# Mutating a minibinder against the Drosophila molybdopterin synthase sulfur carrier subunit

Target sequence: MNADGPVVNVHVLFFAKSRELANTPRSTVEVPTEITATELLDHLVSKFGLTSIRDNLILAHNESYIDNLSDRILFKEGDELAIIPPLSGG

Starting binder, 67 residues: SQEALAKLYREVVKEPGEPQEEAMKRLRKRLQEAKTKAEKRAAIRLMMILMRAAEAGEPFTEESLYQ

Predicted starting complex, target first:
């Protein structure tokens, strides 16, 4: 992650398969205050070992679905990210 | 709102005790079909509630919405 700007702490929540891969239900992560969804996803996948579900997970910022990975995300201190894993077999 | 969540629950859970995966399939479809931010938010919130219930070993019921 090549961001040089200001950073904030966000709370990343993991469920089911993503919780198993991350080996924790929750982690606090420092992120740039502005980042594309692609850059964010790649960072989280690398940090938490999520490669096997990267292409099928759902990412939500403060319960807001991130449906376009080219979107820029603006974070505030204490924001929440949910990593919702794919369906089994799917 | 809780009423929006309850309505969505009734639309995605067809039978009490069905595997959570079936409700999650319907929810993922509803998320992809959603037209408004409110609809997308409701779908995401319900997904999180379902997964929390499963992790706690609790049945996924309408009462799960009130946590």
């Amino acid at each position: 992650m090549n961001a040089d700007g200001p950073v904030v702490n966000v709370h990343v929540l993991f469920f089911a398969k993503s919780r198993e891969l991350a080996n924790t239900p929750r982690s606090t992560v420092e992120v740039p205050t502005e980042i594309t969804a692609t850059e964010l996803l790649d960072h989280l996948v690398s940090k938490f070992g999520l490669t096997s579900i990267r292409d099928n997970l759902i990412l939500a910022h403060n319960e807001s679905y991130i449906d376009n990975l080219s979107d820029r995300i603006l974070f505030k201190e204490g924001d929440e990210l949910a990593i919702i894993p794919p369906l089994s077999g799917g | 709102s809780q009423e929006a969540l309850a309505k969505l629950y009734r639309e995605v859970v067809k039978e009490p005790g069905e595997p959570q995966e079936e409700a999650m399939k319907r929810l993922r479809k509803r998320l992809q079909e959603a037209k408004t931010k409110a609809e997308k938010r409701a779908a995401i919130r319900l997904m999180m509630i379902l997964m929390r219930a499963a992790e706690a070993g609790e049945p996924f019921t309408e009462e799960s919405l009130y946590q």

The site on the target, the fruit fly's molybdopterin synthase sulfur carrier subunit, spanned strands and loops. The strands supplied nonpolar Ile58, Ala60, Ala82 and Ile84. The loops added Phe15, Tyr65, Leu87 and the acidic Glu63 and Asp67, while a helix contributed Arg19. The binder met this surface with helices 2 and 3.

All structures and binding effects described here were computed, not measured. Each mutant was compared with its parent sequence, the best binder up to that point.

## M48V

With M48V, the binder was predicted to grip the target more loosely than the parent sequence. In helix 3, Met48 had rested against target Phe15 and Ala82, whereas valine only grazed target Glu63, Ala82 and Ile84. The shorter side chain probably left this nonpolar patch underfilled.

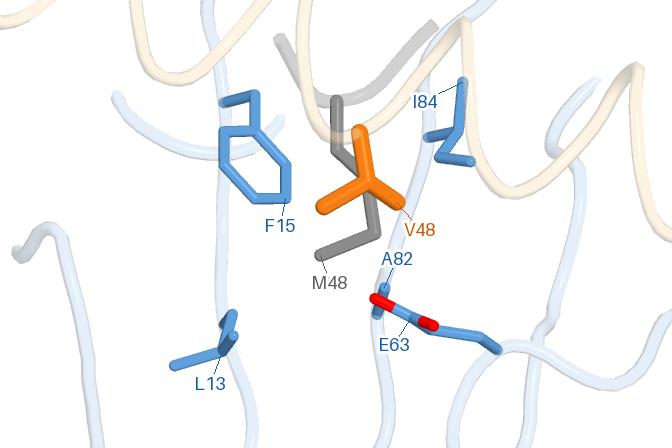
M48V, with the old side chain in gray, the new in orange, and target residues including Phe15, Ala82 and Ile84 in blue. These views use one predicted model apiece and draw its polar contacts as dashes; some don't hold up in repeat predictions, and the text doesn't count them.

## M51W and E55V

The M51W/E55V mutant was a far worse predicted binder than the parent sequence. In helix 3, Trp51 kept target Phe15 but exchanged Ile84 for Leu13, Pro25 and Arg26. Val55 lost glutamate's hydrogen bond to the target's Ala16 backbone and its salt bridge to Arg19. The binder shifted, perhaps through added bulk, lost polar anchoring or both.

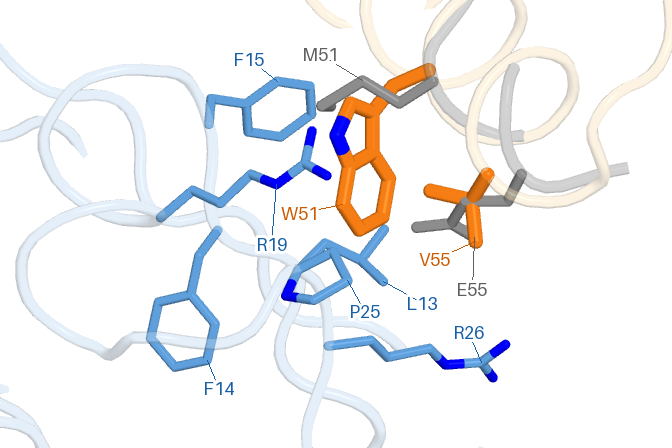
M51W and E55V near target Phe15, Arg19 and Pro25, with the old binder overlaid on the new pose.

## M24V, R28W and M47I

The model said M24V, R28W and M47I together greatly weakened the interface. Tryptophan stayed in contact but lacked Arg28's hydrogen bond to the target's Pro85 backbone. Both methionine replacements, presumably too short, lost their target partners: Leu87 for position 24 in helix 2, and Ile58 and Ile84 for position 47 in helix 3.

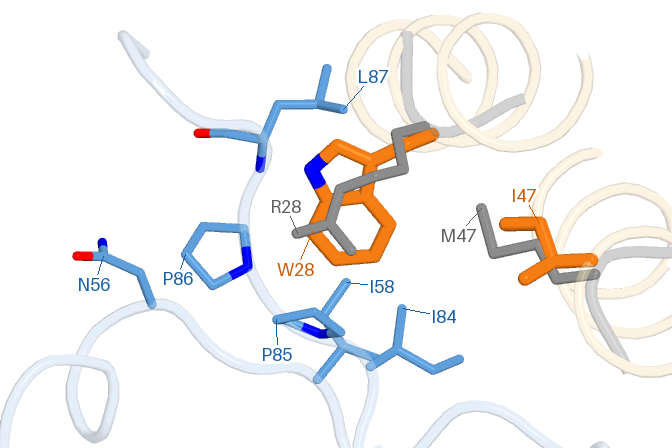
R28W and M47I near target Ile58, Ile84 and Pro85, with the old binder overlaid on the new pose.

## R41H and I44R

Once R41H and I44R were made, the computed grip was far looser. In helix 3, Arg41 had paired with target Glu63, and Ile44 had nestled among target Ala60, Glu63, Tyr65 and Ile84. The mutant could not be placed reliably, so a lost salt bridge and a buried charge remained only possible causes.

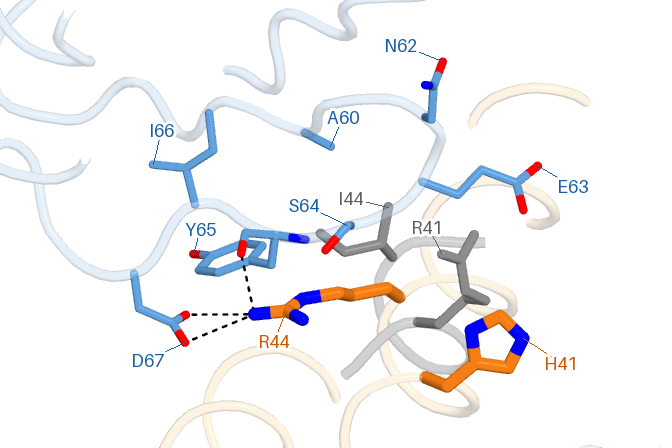
I44R and R41H near target Ala60, Asn62, Glu63 and Tyr65.

## I44S and E55D

The I44S/E55D mutant was modelled as a much poorer binder than the parent sequence. Ser44 hydrogen-bonded to the target's Tyr65 backbone but gave up isoleucine's packing. Asp55 retained the links to target Ala16 and Arg19, making lost nonpolar bulk at position 44 the likelier cause.

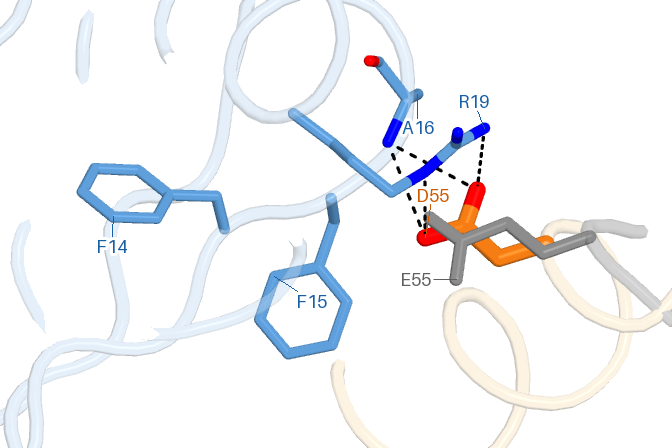
E55D beside target Phe15, Ala16 and Arg19.

## E21S, L31I and R45H

According to the model, E21S, L31I and R45H sharply weakened the interface. In helix 2, Glu21 had hydrogen-bonded to target Ser88, and Leu31 had lain against target Ile58 and Tyr65. In helix 3, Arg45 had paired with target Glu63. No dependable pose emerged, and the effects could not be separated.

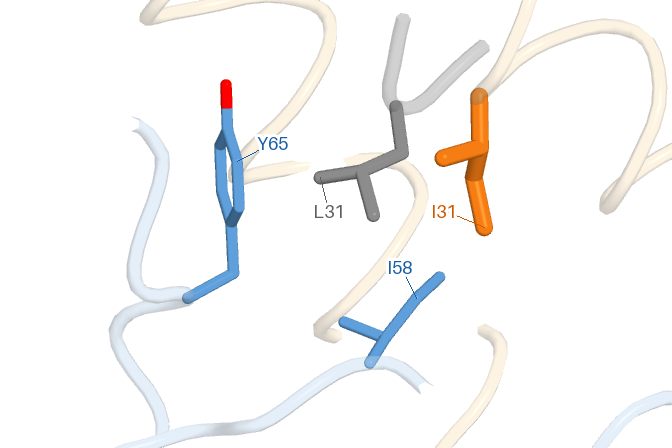
L31I beside target Ile58 and Tyr65.

## A6V, Q20A and M51L

With A6V, Q20A and M51L, the binder was expected to hold the target more tightly, and it became the parent sequence. Positions 6 (helix 1) and 20 (helix 2) made no lasting target contact before or after. Leu51 kept target Phe15 but left Ile84, while binder Arg52 also reached Phe15. Packing around that ring may have improved, although no mutation was tested alone.

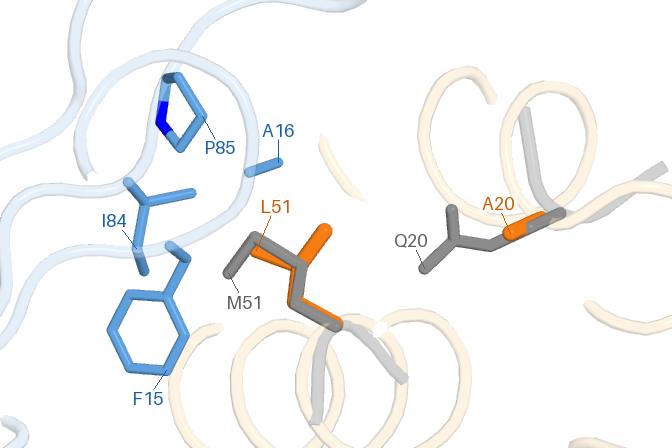
M51L and Q20A, shown with target Phe15, Ala16 and Ile84.

## V6I and K25A

The V6I/K25A mutant was predicted to bind about as well as the parent sequence, which was retained. Position 6 stayed off the interface. Ala25 in helix 2 touched target Leu87 as lysine had, suggesting that length and charge were dispensable there.

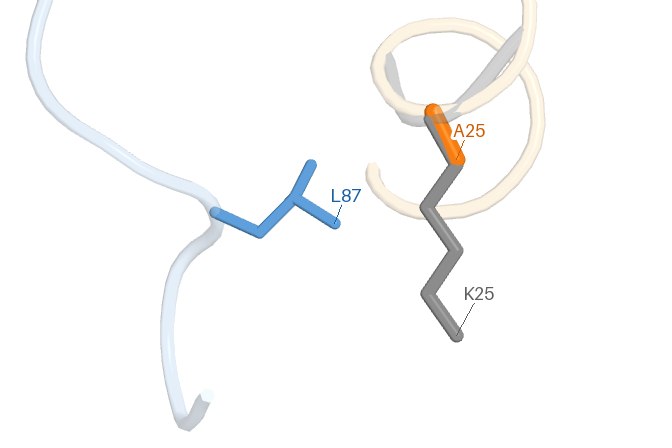
K25A beside target Leu87.

## E55H

The model said E55H left the interface about as strong, and it was not kept. Glu55 had touched target Phe15, bonded to the Ala16 backbone and paired with Arg19. Histidine instead leaned on Arg19 and hydrogen-bonded to it, so a negative charge seemed inessential.

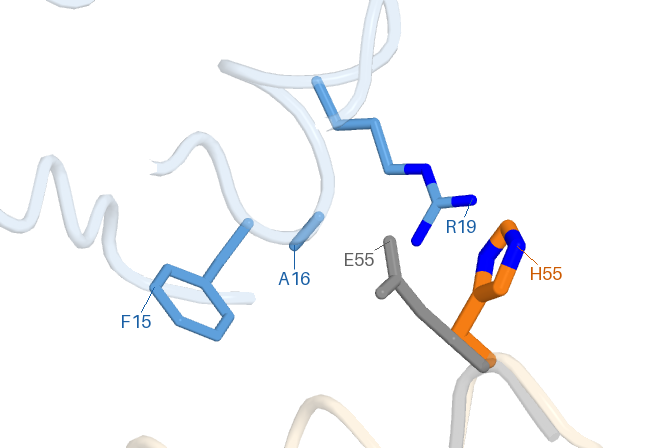
E55H beside target Phe15, Ala16 and Arg19.

## R52V

Once R52V was made, the predicted grip loosened. Arg52 in helix 3 had lain against target Phe15, which valine scarcely reached. Arginine's long side chain probably covered the aromatic ring better.

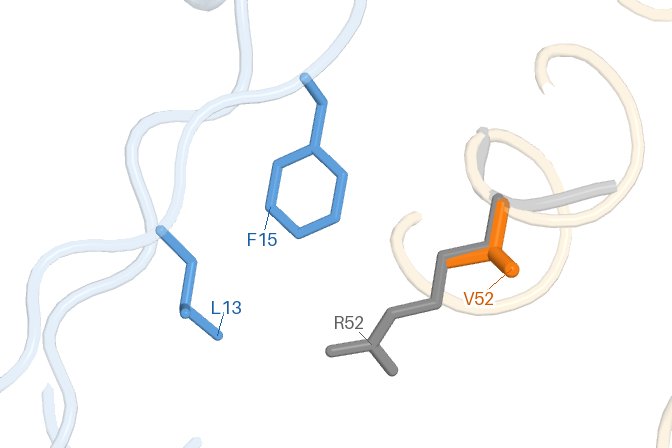
R52V beside target Leu13 and Phe15.

## I44Y and E55M

The I44Y/E55M mutant was computed to be a far worse binder than the parent sequence. Its placement was too uncertain to read contacts from. Tyrosine may have been too large for Ile44's seat by target Ala60 and Ile84, and methionine could not reproduce Glu55's polar bonds.

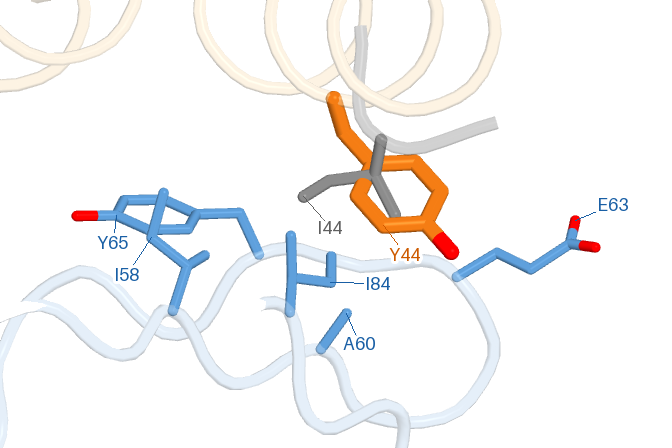
I44Y among target Ala60, Glu63, Tyr65 and Ile84.

## M24V and R28M

In the model, M24V and R28M severely weakened the interface. Val24 again lost target Leu87. Met28 touched target Pro85 and Leu87 but could not make arginine's hydrogen bonds to the Asn56 and Pro85 backbones. The binder moved, suggesting that one or both original residues helped position helix 2.

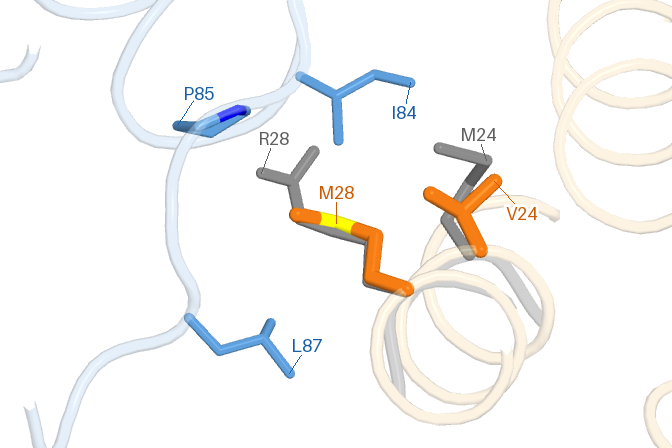
R28M and M24V near target Ile84, Pro85 and Leu87, with the old binder overlaid on the new pose.

## K40Y and R41Y

With K40Y and R41Y, the binder was predicted to hold on far more loosely. Both helix 3 tyrosines touched the target, but Lys40's salt bridge to target Asp67 was gone, as were Arg41's bonds to target Glu63 and the Asn62 backbone. Aromatic packing apparently could not replace positive charge beside this acidic stretch.

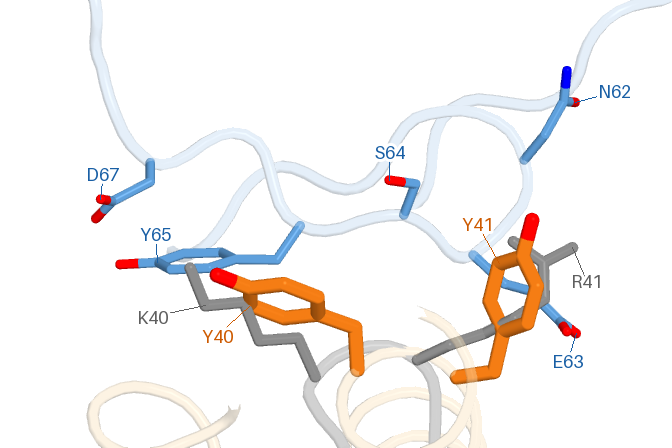
R41Y and K40Y near target Glu63, Tyr65 and Asp67.

## E55D

The E55D mutant was a better predicted binder and became the parent sequence. The shorter Asp55 kept the hydrogen bond to the target's Ala16 backbone but dropped Phe15 and Arg19, so the contacts did not explain the gain. The result did point to I44S as the liability in the earlier I44S/E55D pair.

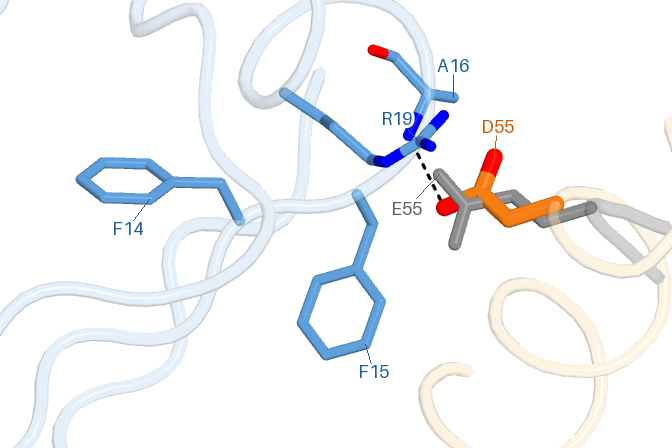
E55D beside target Phe14, Phe15, Ala16 and Arg19.

## A54Y and S64M

The model said A54Y and S64M strengthened the interface, and both were carried forward. Where alanine had made no stable contact, Tyr54 reached from helix 3 to target Ala16 and Leu87. Binder Leu51 also gained target Ile84, and binder Asp55 paired with target Arg19. Binder position 64, in helix 4, stayed off the interface, leaving tyrosine the likelier but unproven contributor.

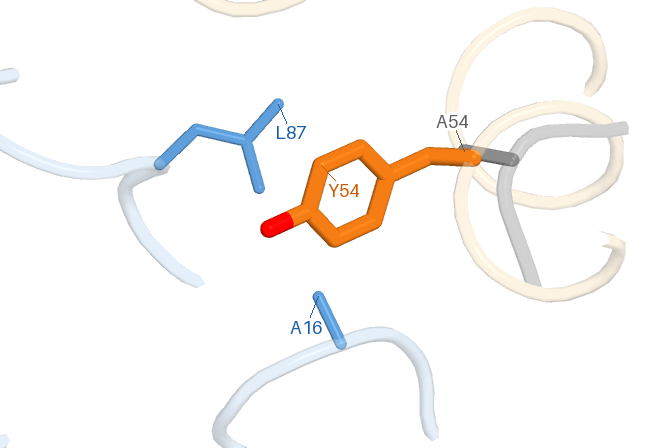
A54Y beside target Ala16 and Leu87.

## R28Q, Y54F and D55E

Once R28Q, Y54F and D55E were made, the modelled grip was looser than that of the parent sequence. Gln28 lost the hydrogen bond to the target's Asn56 backbone and only brushed Ile58. Phe54 and Glu55 kept their predecessors' contacts. This suggested a cost from R28Q, though glutamate had already trailed aspartate at position 55.

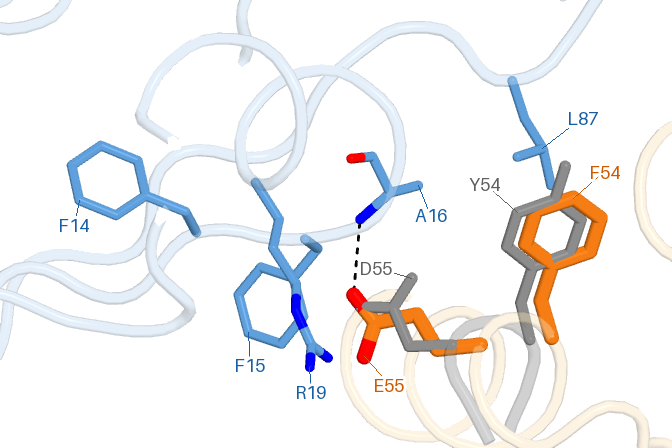
D55E and Y54F near target Phe15, Ala16, Arg19 and Leu87.

## M48N

The M48N mutant was a worse predicted binder than the parent sequence. Asparagine merely skimmed target Phe15 and Ala82, where methionine had packed, and binder Ile44, Arg52 and Asp55 each lost some contact. As with valine, insufficient reach was a plausible cause, here with added polarity.

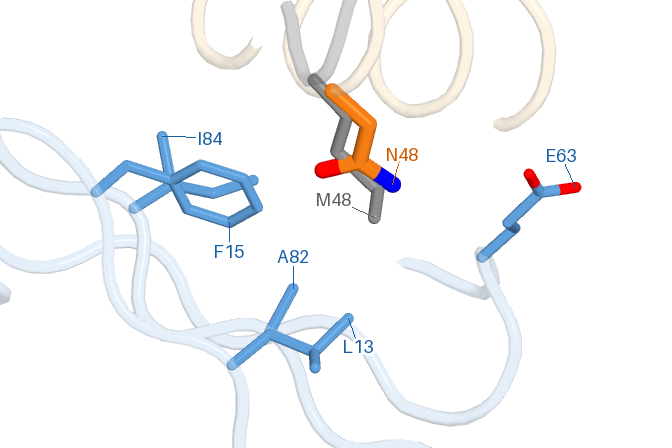
M48N among target Phe15, Glu63, Ala82 and Ile84.

## The final design: A6V, Q20A, M51L, A54Y, E55D and S64M

The best design overall was the one produced by the A54Y/S64M step. It was predicted to bind far better than the starting binder, with a confidently modelled interface.

Final sequence: SQEALVKLYREVVKEPGEPAEEAMKRLRKRLQEAKTKAEKRAAIRLMMILLRAYDAGEPFTEEMLYQ

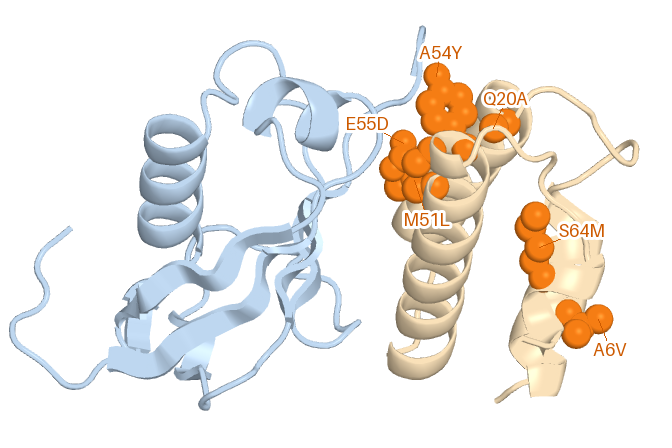
The final complex, with the target pale blue, the binder pale orange and side chains that differ from the start as orange spheres.

## What this target wanted from a binder

The predictions favored a nonpolar center on helix 3: Ile44 against target Ala60, Tyr65 and Ile84, a long Met48 reaching target Phe15 and Ala82, and Leu51 and Arg52 covering that same phenylalanine. They also favored an aromatic residue at position 54 facing target Ala16 and Leu87, and aspartate at 55 bonding to the Ala16 backbone.

On evidence from combined mutations only, they favored basic residues at binder positions 40, 41 and 45 opposite target Asp67 and Glu63, Arg28 for backbone hydrogen bonding, and Met24, Leu31 and Met47 for packing. They argued against shortening positions 48 or 52 and, less directly, against polar or oversized residues at 44, tryptophan at 51, and removing the positive charges that face the target's acidic stretch.